Target, a DUF1919 domain-containing protein from Campylobacter coli: MISIFSNNCIAGFLYCDYKIKFLSPTINLQLTPVDFIKMCSHLDYYLSLEIKEIKVDDKVLSKFKDVGGGNNINFPVGMLGDLMIFFQHYKNINEAIEKWNYRKNRIVKKKYIIMNYINYEAYPCHKDFQEIIAMFKEVPYEKKFFYILLKI

Starting design, a 90-residue minibinder: SELDMLIWVYENGGKNILINPSKLLAIIFRDMKDKDEDTRKLARKAYDAILKSGMYDPKELREGVKNALAGKKSEEAHQLKVLKKIMDDQ

The two are predicted to dock like this:
């Protein structure tokens, strides 16, 4: 068994297709590529923190656009330390926290796949994009992957 | 341009960079037909970089060509297929 961490819904889709109960907390949610890389670079630290709900304001909306999101957020948003989590497929923050904590306790220690997803179009400055790839290379897990969406 | 980024990625990104080959080839085929000669040359350079990278086996490239010509398949489906392969190679 292996714990798959992703900043989009892909881990959940895999677990469902293989009929495996979820083995990581990153299910049905989004993080920016940078926040996800930070989380995976310090995974034990971030997993020790509690999720705290935040109000949706212009800063939150701006950051949601970085994950390819629209102009409206009708789902709970939480902070995990300095990381922003968009709980896109959850009814409320209490459900999101409950499922995060339950699935966190199911993590298979030391058997991780890290799947980072980036929308190339969100980073028109190649320098910023290249810096994100440089950050990704420092993630301390061998089975780490960087998936680039090309729009066409 | 997308071609400049693609060349950079295959020259600098390492083995764990994943891109949908149908999307990749669609961009390259589009730009091989561009009116601008420099764009056409860059498209051929990008194609050569992909071949030299060794990141795609012949089956993936053939499937990518087929999908690029058909103009189809969601990015979500491709990411899932790749993740399944990674999982199965455990």

The site is a largely hydrophobic surface of strands and helices. Binder residues 16 to 18 pair, backbone to backbone, with the target strand carrying Phe146 and Ile148. Binder helix 1 lies against target Tyr120, Phe129 and Ile133, helix 2 meets the target's C-terminus, and helix 5 covers target Ile10, Leu14 and Tyr147. All structures and binding outcomes here come from computation, not from experiment.

## Mutant 1: L18Y and L83F

With L18Y and L83F, the binder is predicted to bind more weakly than the running best, here the starting design. Tyr18 keeps the strand pairing but loses target Met115. Phe83 gives up target Ile4 and reaches Phe145 and Tyr147. The rings may fit less well than the leucines, though their effects cannot be separated. Neither is kept.

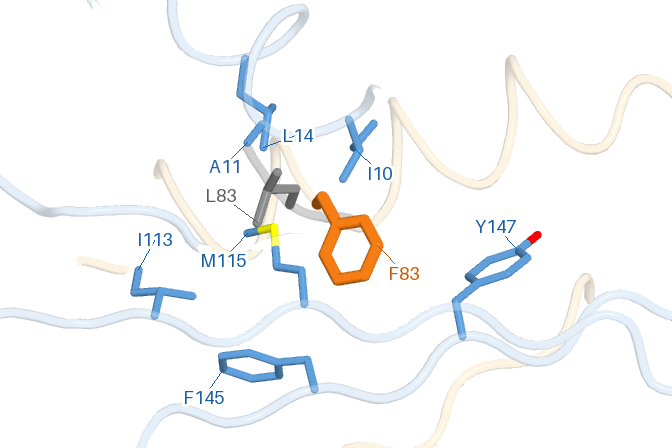
L83F near target Ile10, Leu14, Met115, Phe145 and Tyr147, with the old side chain gray, the new one orange and target residues blue. Dashes in these pictures mark polar contacts in a single prediction; a bond that most other predictions lack is treated as absent in the text.

## Mutant 2: L18M and L83V

Adding L18M and L83V should make binding weaker. Met18 also loses target Met115, while the shorter Val83 holds target Leu14 and Met115 but no longer reaches Ile4 or Ile10. Valine may underfill this hydrophobic patch, although either mutation could be responsible. Both leucines stay.

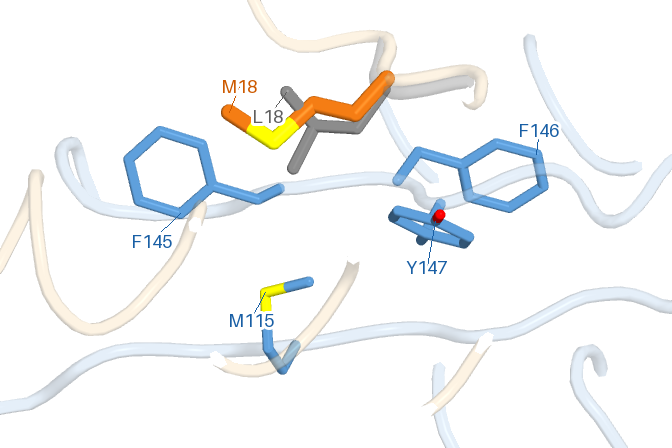
L18M beside target Met115, Phe145, Phe146 and Tyr147.

## Mutant 3: G13Y

Basically, G13Y leaves predicted binding about where it was. Binder Gly13 only grazes target Lys137, whereas tyrosine rests against both Ile133 and Lys137. Neighbouring contacts disappear, including the hydrogen bond from binder Asn12 to target Lys137, so gains and losses may cancel. Glycine remains.

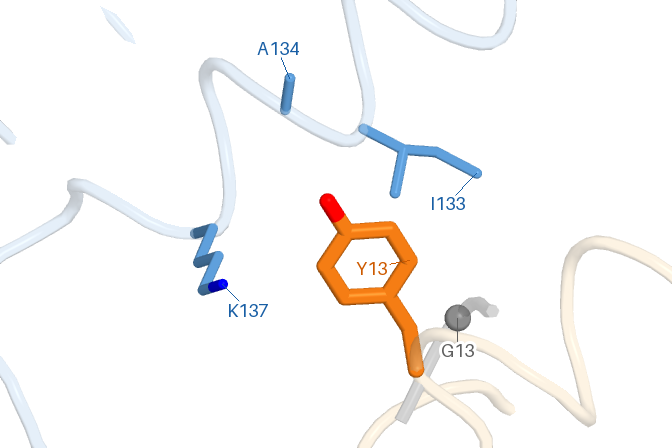
G13Y beside target Ile133, Ala134 and Lys137.

## Mutant 4: L18N and E76D

The mutant carrying L18N and E76D is predicted to bind about as strongly as the running best. Asn18 loses target Met115 and Phe145 but preserves the strand pairing, and Asp76 drops the contact with target Phe13. This tolerance suggests that the backbone matters most at position 18, and hints that position 83 contributed to the earlier setbacks. Neither mutation is adopted.

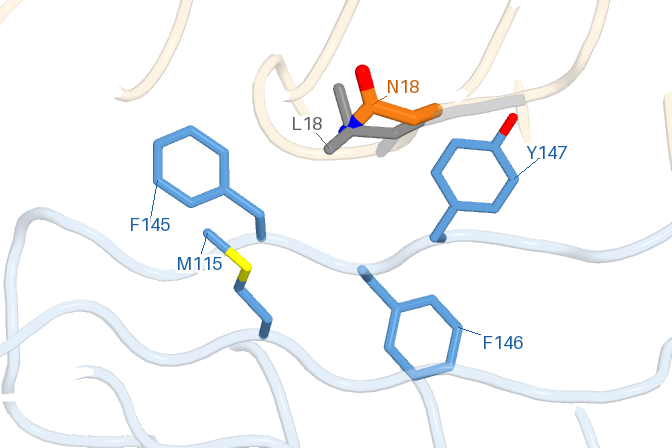
L18N beside target Met115, Phe145, Phe146 and Tyr147.

## Mutant 5: Q90N

Adding Q90N should make little difference to binding. The shorter amide still hydrogen-bonds to target Lys143 and loses only its packing on Ile2, which appears dispensable. The binder keeps Gln90.

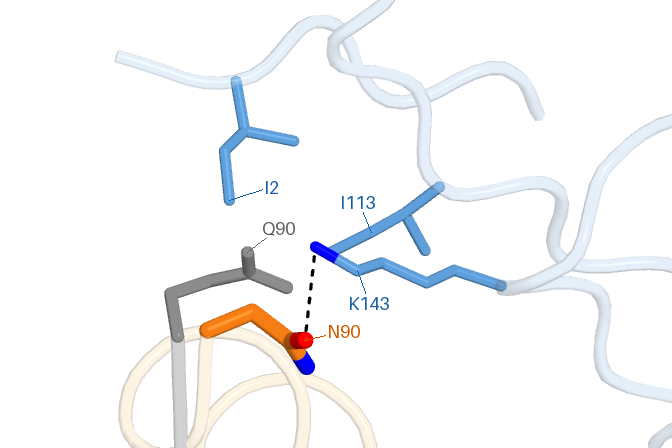
Q90N near target Ile2, Ile113 and Lys143.

## Mutant 6: K23L

K23L pushes predicted binding upward. Binder Lys23 hydrogen-bonds to the backbone of target Leu150 and leans on Ile152. Leucine forfeits the bond but keeps the packing, and binder Leu24 now touches target Leu150. A nonpolar side chain plausibly suits this greasy tail better than a charged one. This mutant becomes the running best.

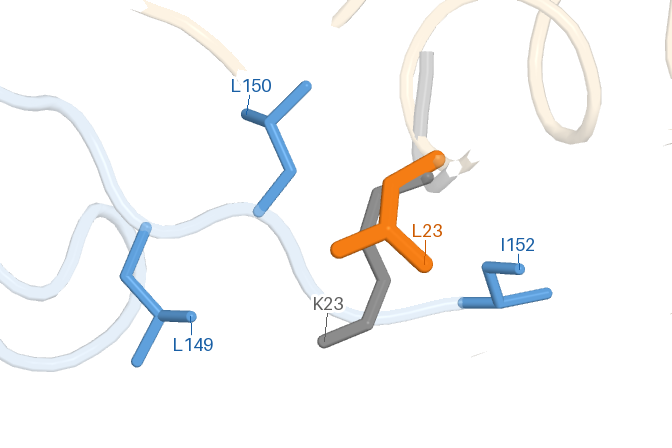
K23L beside target Leu149, Leu150 and Ile152.

## Mutant 7: L24V and L80I

With L24V and L80I, the binder is predicted to bind far more strongly than the running best. Val24 all but withdraws from target Leu150. Ile80 leaves target Ile10 and Phe13, keeps Leu14 and picks up Tyr18. Elsewhere, binder Glu2 and Leu6 engage target Tyr120, and binder Gly13 makes a backbone hydrogen bond to target Lys137.

These scattered changes suggest that the binder settles differently on the site, but neither mutation can take the credit alone. Both join K23L in the running best.

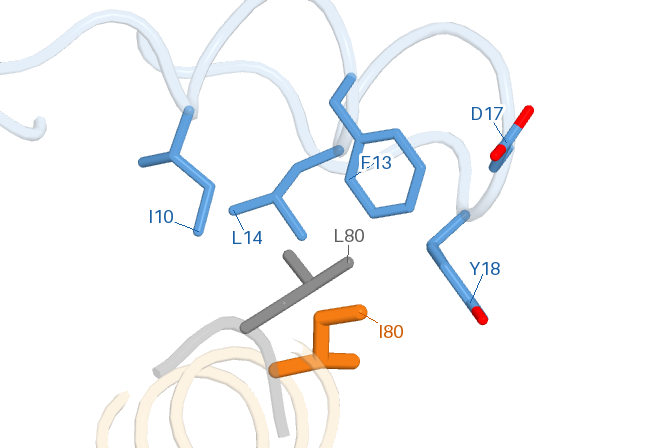
L80I among target Ile10, Phe13, Leu14, Asp17 and Tyr18.

## Mutant 8: N16D and L18A

Adding N16D and L18A should make binding much weaker. Binder Asn16 hydrogen-bonds to the backbone of target Glu142 and Lys144. Aspartate lacks the amide donor and loses those bonds. Ala18 loses target Phe145, although strand pairing survives at both positions. The earlier tolerance of asparagine at 18 makes N16D the likelier cause, without isolating it. Both are discarded.

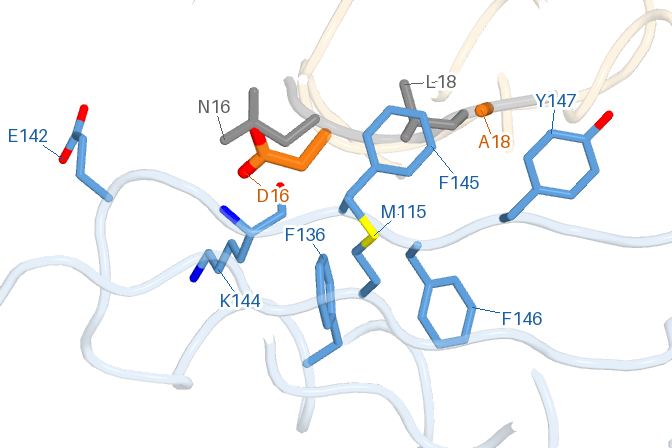
N16D and L18A along target Glu142, Lys144, Phe145, Phe146 and Tyr147.

## Mutant 9: L6M

L6M pushes predicted binding sharply downward. Binder Leu6 bridges target Tyr120 and Leu150, while methionine leaves Tyr120 and merely brushes Leu150. The hydrogen bonds from binder Glu2 and Gly13 also vanish. Both side chains are hydrophobic, so leucine's branched shape is probably what counts. Leu6 stays.

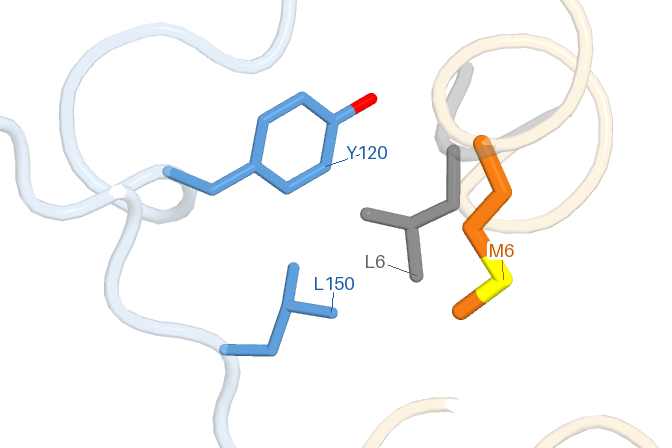
L6M near target Tyr120 and Leu150.

## Mutant 10: I19Y

The I19Y mutant is predicted to bind far more weakly than the running best. Binder Ile19 sits against target Ile148, but tyrosine makes only glancing contact there, and binder Glu2 and Leu6 release target Tyr120. The ring may be too bulky for this spot beside the paired strand. Isoleucine is retained.

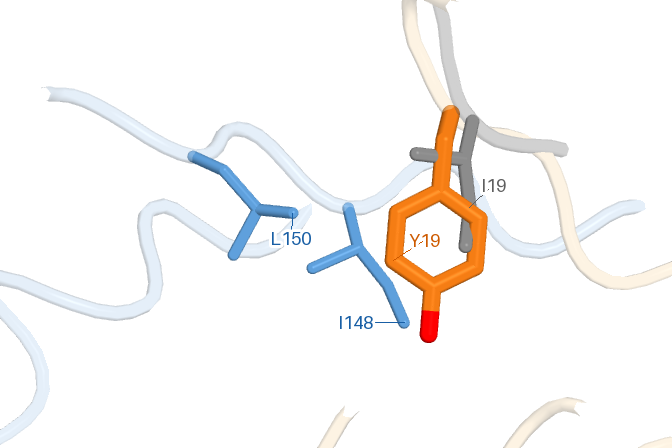
I19Y near target Ile148 and Leu150.

## Mutant 11: M5V and N12E

Adding M5V and N12E should weaken binding greatly. Val5 still touches target Tyr120, His126 and Phe129, and Glu12 keeps the backbone hydrogen bond to target Lys137, so the local contacts do not explain the drop. Binder Glu2 and Leu6 again lose their hold on target Tyr120, perhaps because helix 1 shifts. Neither mutation is kept.

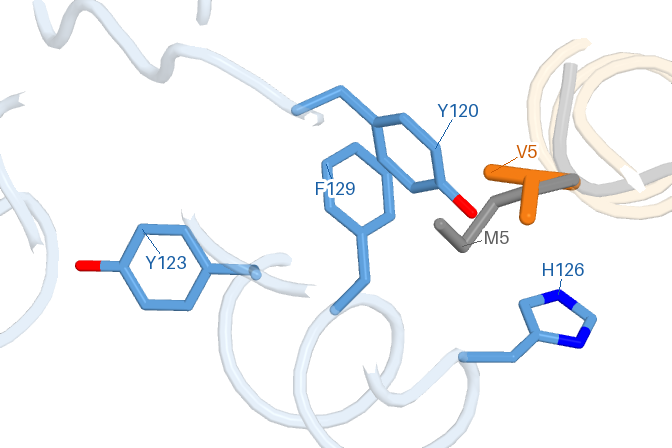
M5V among target Tyr120, Tyr123, His126 and Phe129.

## Mutant 12: N12D and E75A

Together, N12D and E75A drive predicted binding far downward. Asp12 retains the backbone bond to target Lys137. Binder Glu75 hydrogen-bonds to target Tyr147 and the Leu150 backbone and lies against Leu149, and alanine does none of this. Losing that polar anchor is a plausible cause, but the new charge at 12 may contribute. The running best is unchanged.

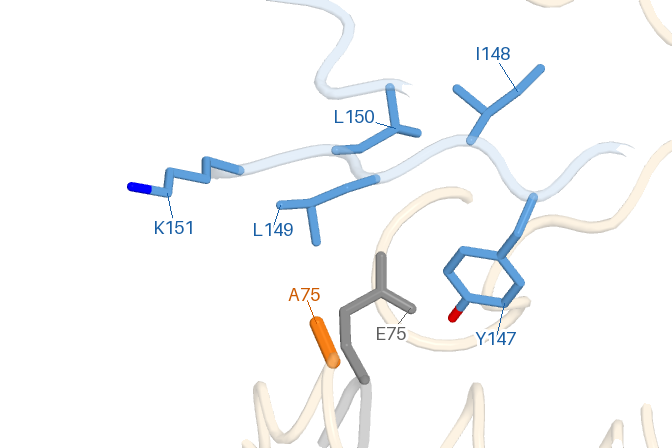
E75A near target Tyr147, Leu149 and Leu150.

## Mutant 13: N12D and I86W

With N12D and I86W, the binder is predicted to bind much more weakly than the running best. Asp12 now scarcely meets target Lys137. Trp86 keeps target Phe145 but trades Ile113 for Lys143, perhaps being too large for isoleucine's place. Every mutant with an acid at 12 fares badly despite the nearby lysine, yet each carries a second mutation, so the cause remains open. Both are dropped.

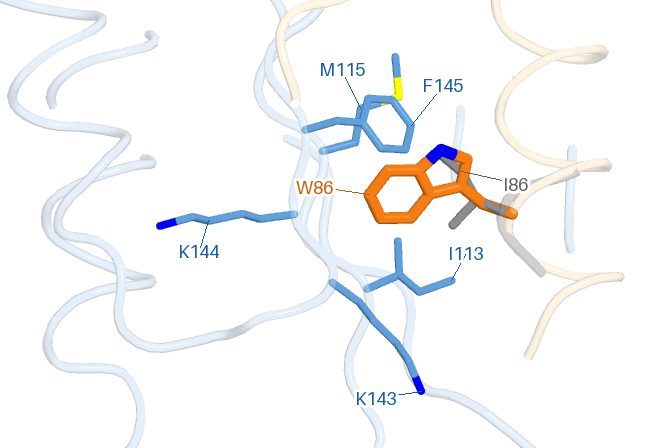
I86W near target Ile113, Lys143 and Phe145.

## Mutant 14: I80V

Adding I80V should leave binding essentially the same. Valine touches target Leu14 and Tyr18 just as isoleucine does. Both branch at the beta carbon, and the extra carbon of isoleucine seems unnecessary. Ile80 is kept.

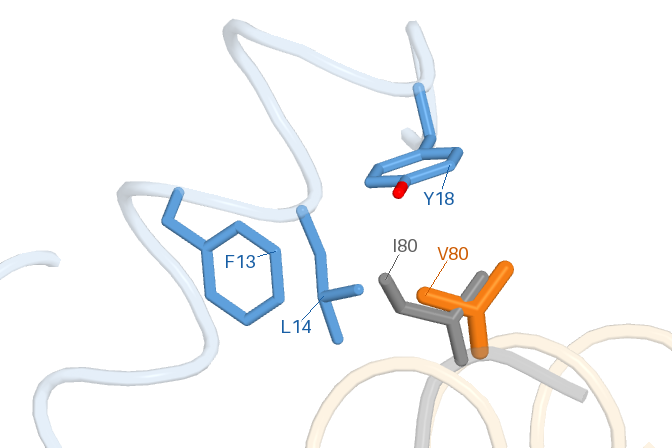
I80V beside target Phe13, Leu14 and Tyr18.

## Mutant 15: K73R

Basically, K73R has little effect on predicted binding. Binder Lys73 sits in a loop with no lasting target contact, and arginine only skims target Ile152. Exchanging positive side chains at the rim would be expected to matter little. Lys73 stays.

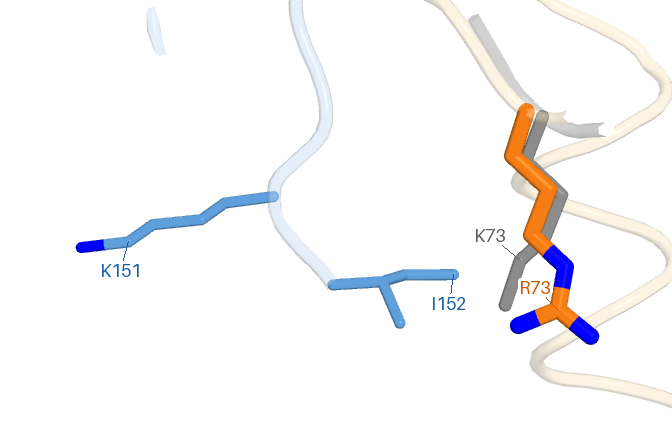
K73R near target Lys151 and Ile152.

## The final design

The best design overall is mutant 7, carrying K23L, L24V and L80I. Its interface is modelled with confidence, and it is predicted to bind far more strongly than the start.

Final sequence: SELDMLIWVYENGGKNILINPSLVLAIIFRDMKDKDEDTRKLARKAYDAILKSGMYDPKELREGVKNALAGKKSEEAHQIKVLKKIMDDQ

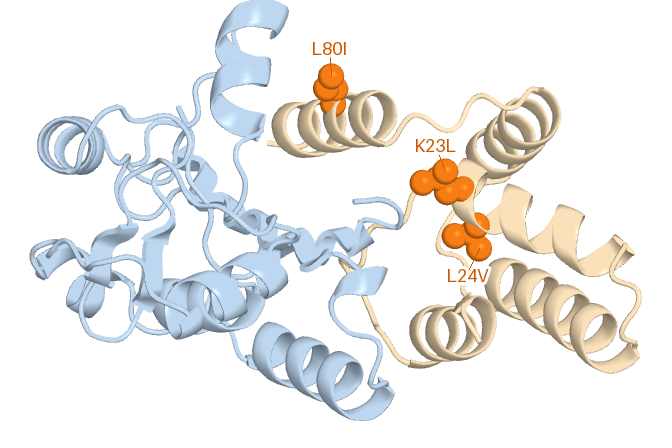
The final complex, with the target pale blue, the binder pale orange and side chains that differ from the start as orange spheres.

The predictions favor a binder that pairs with the target backbone at Phe146 and Ile148 and flanks that strand with well-fitted aliphatic side chains. The clearest preferences are binder Leu6 between target Tyr120 and Leu150, Ile19 against target Ile148, and leucine over lysine at 23, by the target's tail. Binder position 80 accepts isoleucine or valine against target Leu14 and Tyr18.

Paired mutations argue more tentatively for keeping the binder's hydrogen-bonding Asn16 and Glu75, its neutral Asn12, and its hydrophobic Met5, Leu83 and Ile86. Binder positions 13, 73, 76 and 90 tolerate the changes tried, without predicted gain. The models disfavor methionine at 6 and tyrosine at 19, and possibly acids at 12 or 16 and large rings at 83 or 86.